Q: The target is a glutaredoxin domain-containing protein from Bacillales: MKVQMLTKDGCPKCTQLKMFLEMGLGDKYKEDIEVIHKAEKPEKYDELVALHSLQTAPVLICGDEVLMNTDPMKAEEFLRTRLGK

The starting binder is an antibody Fv: VH: DVQLQESGPSLVKPSQTLSLTCSVTGDSISSDEWSWIRKFPGNRLEYMGYVHDETDINYNPSLKSRISITRDTSKNQYYLDLNSVTTEDTATYYCANLGFDYWGQGTLVTVSA VL: DIVLTQSPATLSVTPGNSVSLSCRASQSVGVVLHWYQQKSHESPRLLIKYASVRMSGIPSRFRGRGRGTRFRLSINSVETEDFGMYFCQQDNWDFTTFGGGTKLEIK

In silico complex, binder last:
């Protein structure tokens, strides 16, 4: 099962989440996360924003479940419990 | 290279408002979140809060009734206002970015009658 | 509120010897715990991020480990430049807290 992460430029929390996933988690979930950057995939980004009524970035999405508060501890719990690793 | 510098009064009387400025160079304050931290006598550090923009501000609950953190992007500065100070607010005040990898040098503020 | 308890409060060591500093969290913080050094009259310096990741420019004698509620910072072969205060921090974007610190001083 693949998790989607919405990011954009000018987003300090997006940068910190990326740093946590790389440095804190050692890229454990790198192959499980599809990164949807607003500048690189604008149509997909906007589609997901509309589908889930998103108001902020970054967010993590797994199926119908959305994590909008992606502080590192919540992001790790979200990934671990949904990906079983 | 990002640099932060605190400025403001070194002495404030009880019941007044402590007002400090953090000047940022080497980056726009719009590109990060900017925090205030203080260190009390006895070396205890306390996170006070951050500002990103008008709608993305968060304060330490213990200070929430007394604290305001604001910014002025045209001056590339952000500010701390701490109301109704007591001698227990005597501390060295630091500004820092979100990742806490850039800190100012700190400014000692003494609250004394 | 997550409380971080550092021990010992003061640690006296002869240069060349090794030490270990403790940080205990009141509830699990996963690996989201960071270590800072602060020397007299200086601002804090980030040493270790995410429990074990040494920042660029930090000597390899500094090592962090731990997960959950128990964390340690080890300093092998302490040098005279290492004396000062050491703080742990849990770093939640909404709210962060610091430990009370450990003073590392010359024996």
């Amino acid at each position: 099962m693949k998790v989607q992460m919405l990011t954009k430029d000018g987003c300090p929390k997006c940068t910190q989440l990326k740093m946590f996933l790389e440095m804190g988690l050692g890229d454990k979930y790198k192959e499980d996360i599809e990164v949807i950057h607003k500048a690189e995939k604008p149509e997909k980004y906007d589609e997901l924003v509309a589908l889930h009524s998103l108001q902020t970035a970054p967010v993590l999405i797994c199926g119908d479940e959305v994590l909008m508060n992606t502080d590192p501890m919540k992001a790790e719990e979200f990934l671990r419990t949904r990906l079983g690793k | 290279d990002v640099q932060l510098q605190e400025s403001g009064p070194s002495l404030v009387k009880p019941s007044q408002t402590l007002s400090l400025t953090c000047s940022v160079t080497g980056d726009s304050i719009s590109s990060d979140e900017w925090s205030w931290i203080r260190k009390f006598p006895g070396n205890r550090l306390e996170y006070m809060g951050y500002v990103h923009d008008e709608t993305d501000i968060n304060y330490n609950p213990s200070l929430k009734s007394r604290i305001s953190i604001t910014r002025d992007t045209s001056k590339n500065q952000y500010y701390l206002d701490l109301n109704s100070v007591t001698t227990e607010d005597t501390a060295t005040y630091y500004c820092a970015n979100l990742g806490f990898d850039y800190w100012g040098q700190g400014t000692l503020v003494t609250v004394s009658a | 509120d997550i409380v971080l308890t550092q021990s010992p409060a003061t640690l006296s060591v002869t240069p060349g010897n090794s030490v270990s500093l403790s940080c205990r969290a009141s509830q699990s913080v996963g690996v989201v715990l960071h270590w800072y050094q602060q020397k007299s009259h200086e601002s804090p310096r980030l040493l270790i991020k995410y429990a074990s990741v040494r920042m660029s420019g930090i000597p390899s004698r500094f090592r962090g480990r731990g997960r959950g509620t128990r964390f340690r910072l080890s300093i092998n072969s302490v040098e005279t430049e290492d004396f000062g205060m050491y703080f742990c921090q849990q770093d939640n974007w909404d709210f962060t807290t610091f430990g009370g610190g450990t003073k590392l001083e010359i024996k």

Where do they meet?

A: Mainly on the target's helical residues from Pro12 to Gly24, and around Asp71, Pro72 and Met73. All structures and outcomes here are computed predictions, with no lab measurement behind them. H: and L: mark the binder's heavy and light chains, each numbered sequentially; unprefixed residues are the target's. The baseline is the best design so far.

Q: L:Val29 rests against Met73. Is L:p.Val29Leu predicted to improve, impair or maintain binding?

A: It likely maintains it. Leucine touches the same methionine, so the extra carbon seems to add little. The baseline stays.

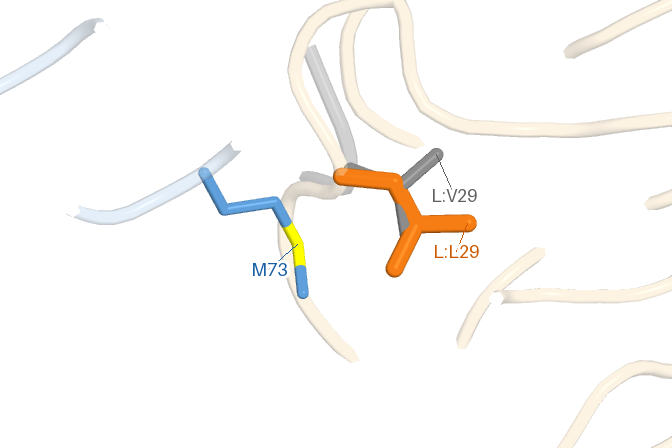
L:p.Val29Leu beside Met73, with the old side chain gray, the new one orange and target residues blue. Here and below, any dashes link polar atoms that lie close in one sampled model; only those that persist from model to model count as bonds in the text.

Q: H:Asp56 forms a salt bridge with Lys13. What does H:p.Asp56Asn do to complex formation?

A: Complex formation is predicted to be disfavoured, so aspartate stays. The neutral asparagine finds no stable partner, and H:Tyr50 also loses its hydrogen bond to Lys13. The charge probably helps hold that lysine in place.

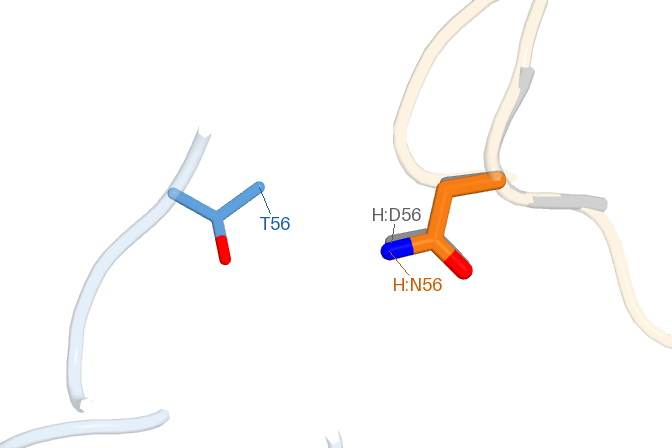
H:p.Asp56Asn with the target's Thr56, the old binder overlaid on the new pose.

Q: L:Tyr50 lies against Met19, Phe20, Met23 and Gly24. L:p.Tyr50Leu would impair recognition. True?

A: True, predicted recognition is severely impaired, with no reliable docking arrangement. Leucine is hydrophobic, but presumably cannot cover this patch as a flat ring does. Tyrosine stays.

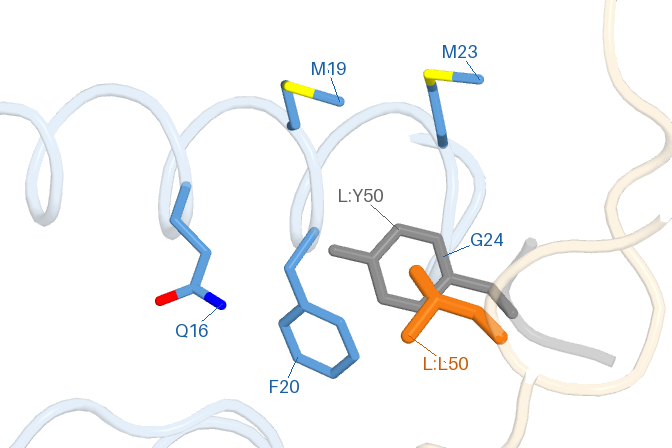
L:p.Tyr50Leu with Gln16, Met19, Phe20, Met23 and Gly24.

Q: L:Val32 contacts Phe20 and Pro72. Would L:p.Val32Thr be expected to raise or lower binding relative to the baseline?

A: Lower it, most likely. Threonine keeps both contacts, but L:Trp93 loses Thr70 and Asp71. The shape is similar, so the likely cost is a hydroxyl in nonpolar surroundings. Valine stays.

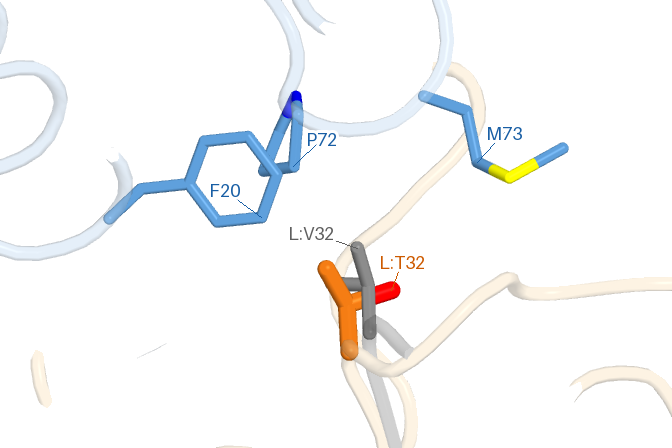
L:p.Val32Thr with Phe20, Pro72 and Met73.

Q: L:Val31 sits against Gly24. Estimate the effect of L:p.Val31Ile on binding.

A: Binding is predicted to be maintained. Isoleucine also reaches Phe20, but L:Val32 loses that ring, which suggests a trade between neighbours. The substitution is not carried forward.

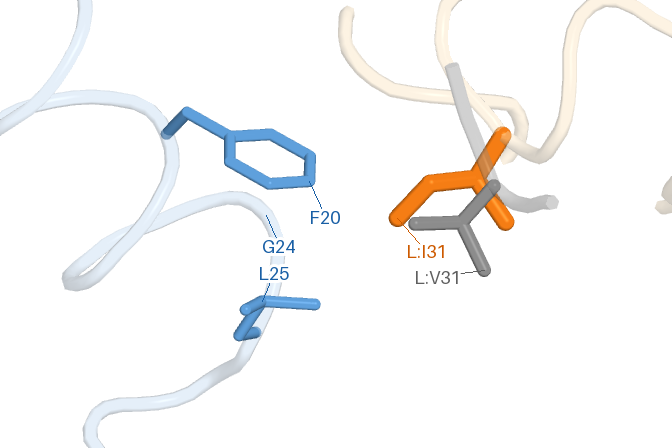
L:p.Val31Ile with Phe20, Gly24 and Leu25.

Q: Predict the outcome of L:p.Val32Tyr, at the valine touching Phe20 and Pro72.

A: Complex formation is predicted to be strongly disfavoured, and the mutant has no dependable pose. The space probably cannot take a large ring. The baseline stands.

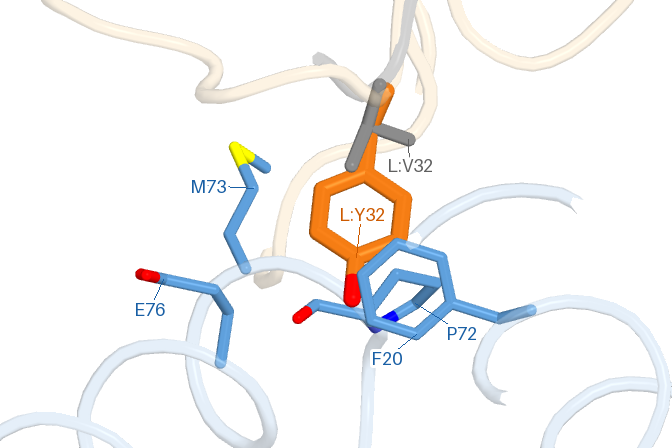
L:p.Val32Tyr overlaid on the earlier pose, with Phe20, Pro72, Met73 and Glu76.

Q: L:p.Tyr50Val replaces the ring spanning Met19, Phe20, Met23 and Gly24. Is it true that recognition would suffer?

A: True, and greatly, in the prediction. As with leucine, no convincing complex emerges, again suggesting that a smaller aliphatic group covers too little. Tyrosine stays.

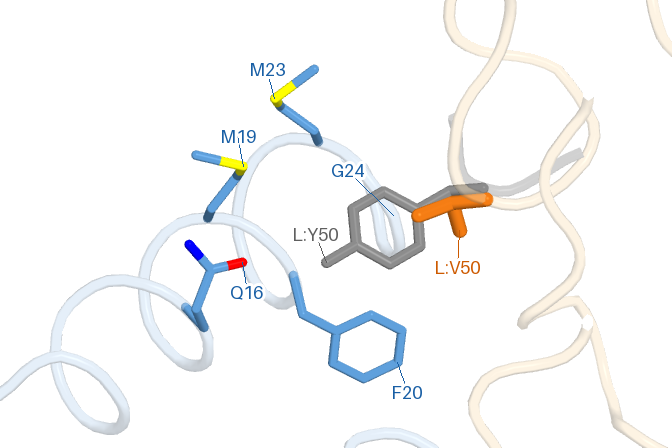
L:p.Tyr50Val overlaid on the earlier pose, with Gln16, Met19, Phe20, Met23 and Gly24.

Q: H:Gly99, in the heavy chain's third binding loop, only grazes Gln16. Is H:p.Gly99Thr predicted to raise or lower binding?

A: Lower it, most likely. Threonine does meet Gln16, but H:Leu98 loses Pro12. A branch so near the backbone may shift the loop. Glycine stays.

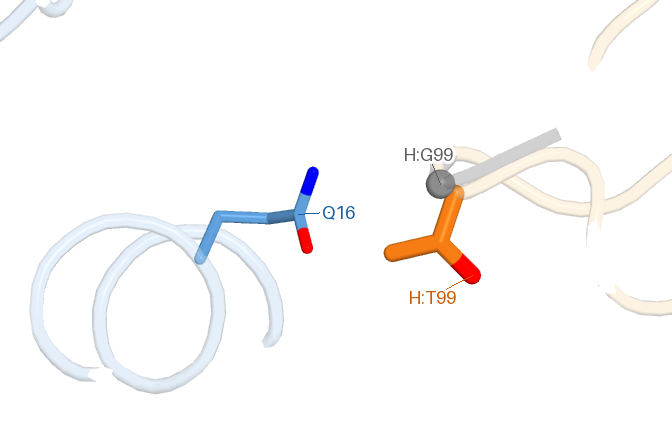
H:p.Gly99Thr beside Gln16.

Q: Is L:p.Tyr50Trp, on that patch of Met19, Phe20, Met23 and Gly24, expected to improve, impair or maintain binding?

A: It likely improves it, and this mutant becomes the baseline. Tryptophan keeps the same partners, and its broader ring plausibly covers them more fully. Nearby, L:Lys49 gives up Met19 for a hydrogen bond to Gln16, while L:Trp93 loses Gln16 and Leu17.

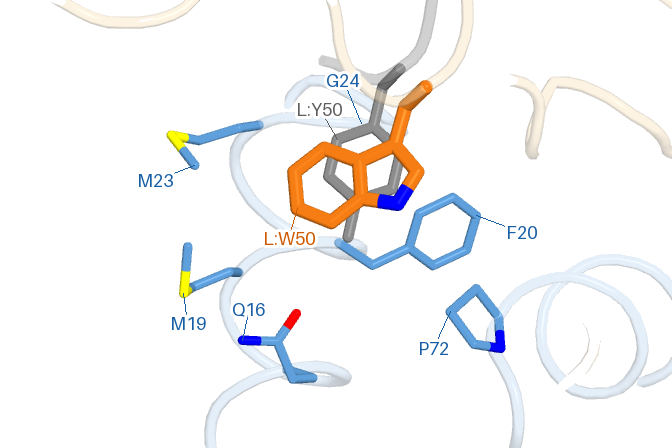
L:p.Tyr50Trp with Gln16, Met19, Phe20, Met23, Gly24 and Pro72.

Q: H:Glu33 touches Pro12 and pairs with Lys13, L:Val32 now meets Phe20, Pro72 and Met73, and L:Trp50 covers the methionine patch. What is predicted for H:p.Glu33Gln, L:p.Val32Phe and L:p.Trp50Tyr together?

A: Complex formation is predicted to be strongly disfavoured, with no trustworthy pose, so none is kept. Crowding at L:32 would echo the tyrosine result there, but a charge and the larger ring at L:50 also go, so the cause cannot be assigned.

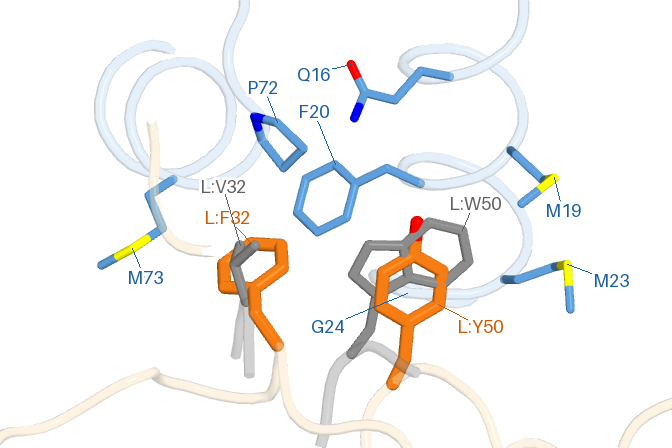
L:p.Trp50Tyr and L:p.Val32Phe with Gln16, Met19, Phe20, Met23, Gly24, Pro72 and Met73.

Q: H:Asp32 skims Pro12, H:Gly99 skims Gln16, and L:Val53 rests on Met23. Combining H:p.Asp32Gly, H:p.Gly99Ala and L:p.Val53Tyr would impair recognition. True?

A: True, according to the prediction. The substituted positions keep their contacts, but H:Glu33, H:His52 and H:Leu98 all lose Pro12. That loosening may explain the decline, though no single substitution can be blamed. The baseline holds.

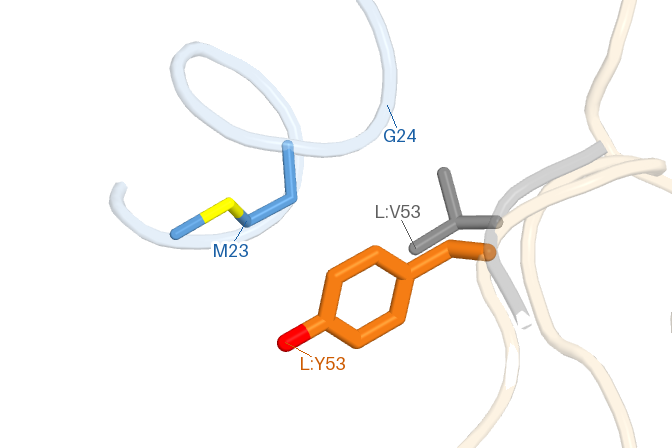
L:p.Val53Tyr with Met23 and Gly24.

Q: H:Glu33 lies against Pro12 and makes a salt bridge with Lys13. Would H:p.Glu33Arg be expected to raise or lower binding?

A: Lower it sharply, most likely. Arginine sits against Lys13, putting two positive charges together, and H:Tyr50 loses its hydrogen bond to the lysine. Repulsion replacing attraction is the probable cost in this setting. Glutamate stays.

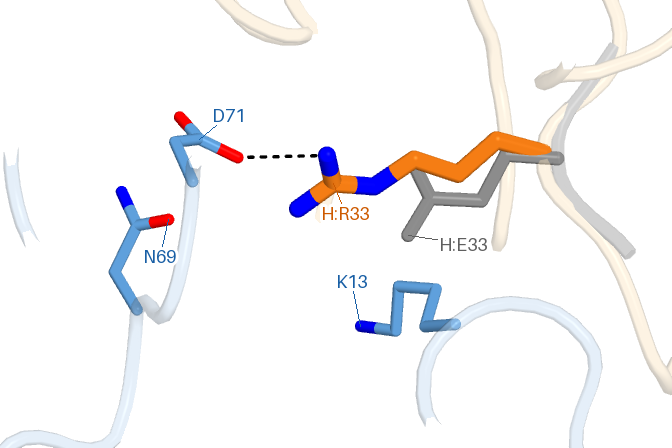
H:p.Glu33Arg with Lys13, Asn69 and Asp71, the old binder overlaid on the new pose.

Q: H:Ser31 just brushes Pro12. Estimate the effect of H:p.Ser31Arg.

A: It is predicted to maintain binding. Arginine hardly reaches Pro12 either, and apparently finds no other partner. The baseline is unchanged.

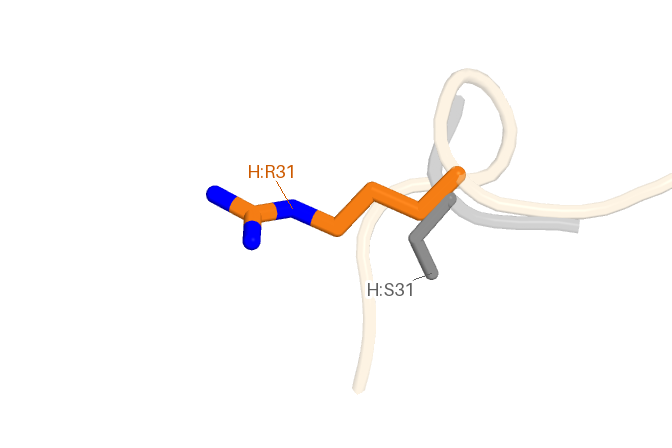
H:p.Ser31Arg, with no target residue near enough to draw.

Q: H:Glu33 still holds Pro12 and Lys13, H:Gly99 grazes Gln16, and L:Trp50 covers the methionine patch. Predict the outcome of H:p.Glu33Arg, H:p.Gly99Met and L:p.Trp50Tyr together.

A: Complex formation is predicted to be favoured, and all three enter the baseline. H:Arg33 remains near Lys13, but here touches Pro12 and hydrogen-bonds to Gln16. H:Met99 reaches Met19, L:Tyr50 keeps the patch, H:Leu98 gains Thr15, and L:Trp93 regains Gln16 and Leu17. H:Asp56, H:Tyr50 and H:Leu98 let go of Lys13.

The heavy chain seems to trade its hold on the lysine for more contact along the helix. Separately, arginine fared far worse than glutamate, and tyrosine worse than tryptophan. Methionine never appears alone, so the credit goes to the combination.

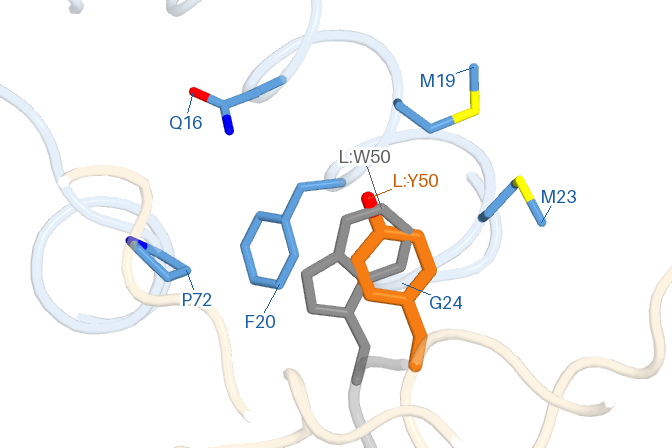
L:p.Trp50Tyr with Gln16, Met19, Phe20, Met23, Gly24 and Pro72.

Q: In this baseline, H:Ser31 lightly touches Gly10, Cys11 and Pro12. H:p.Ser31Arg would impair recognition. True?

A: Not true; recognition is predicted to improve, and the substitution is kept. Arginine now lies against Gly10, and L:Trp93 gains Lys13. The rearranged interface probably brings the target within reach of a substitution that earlier made no difference.

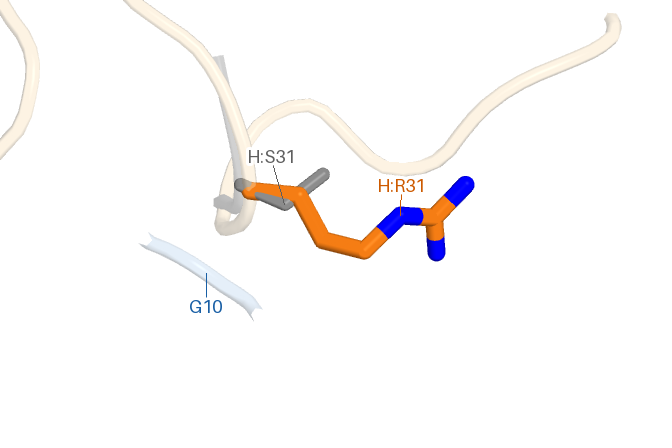
H:p.Ser31Arg beside Gly10.

Q: Which design is best overall?

A: That mutant, predicted to bind far better than the start, with a confidently modelled interface. It carries H:p.Ser31Arg, H:p.Glu33Arg and H:p.Gly99Met: VH: DVQLQESGPSLVKPSQTLSLTCSVTGDSISRDRWSWIRKFPGNRLEYMGYVHDETDINYNPSLKSRISITRDTSKNQYYLDLNSVTTEDTATYYCANLMFDYWGQGTLVTVSA VL: DIVLTQSPATLSVTPGNSVSLSCRASQSVGVVLHWYQQKSHESPRLLIKYASVRMSGIPSRFRGRGRGTRFRLSINSVETEDFGMYFCQQDNWDFTTFGGGTKLEIK

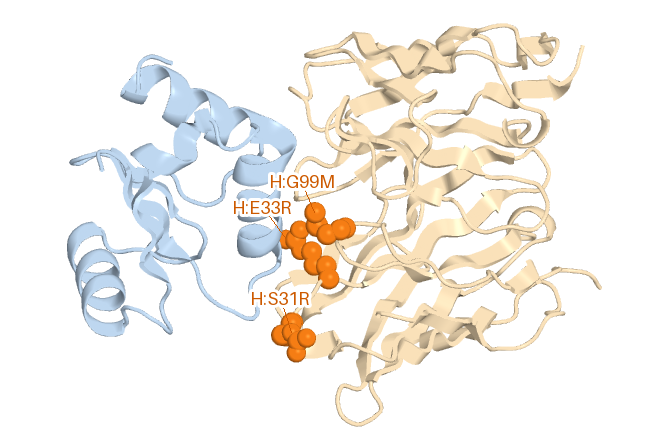
The final complex, target pale blue and binder pale orange, with side chains that differ from the start as orange spheres.

Q: What does this target want from a binder?

A: The predictions favour an aromatic ring at L:50 over Met19, Phe20, Met23 and Gly24, and a small nonpolar valine at L:32 against Phe20 and Pro72. L:Trp93 spans both parts of the site, and H:Leu98 lies along Pro12, Thr15 and Gln16, though neither is varied. In the best design, the long H:Met99 reaches Met19, H:Arg33 bonds to Gln16 and H:Arg31 meets Gly10. Acidic L:Asp94 pairs with Lys13, and L:Arg67 with Glu76.

The predictions disfavour leucine or valine at L:50, a hydroxyl or a ring at L:32, and threonine at H:99. Neutralising or reversing an acidic partner of Lys13 is also predicted to weaken binding when done alone; arginine at H:33 is favoured only with its companion substitutions.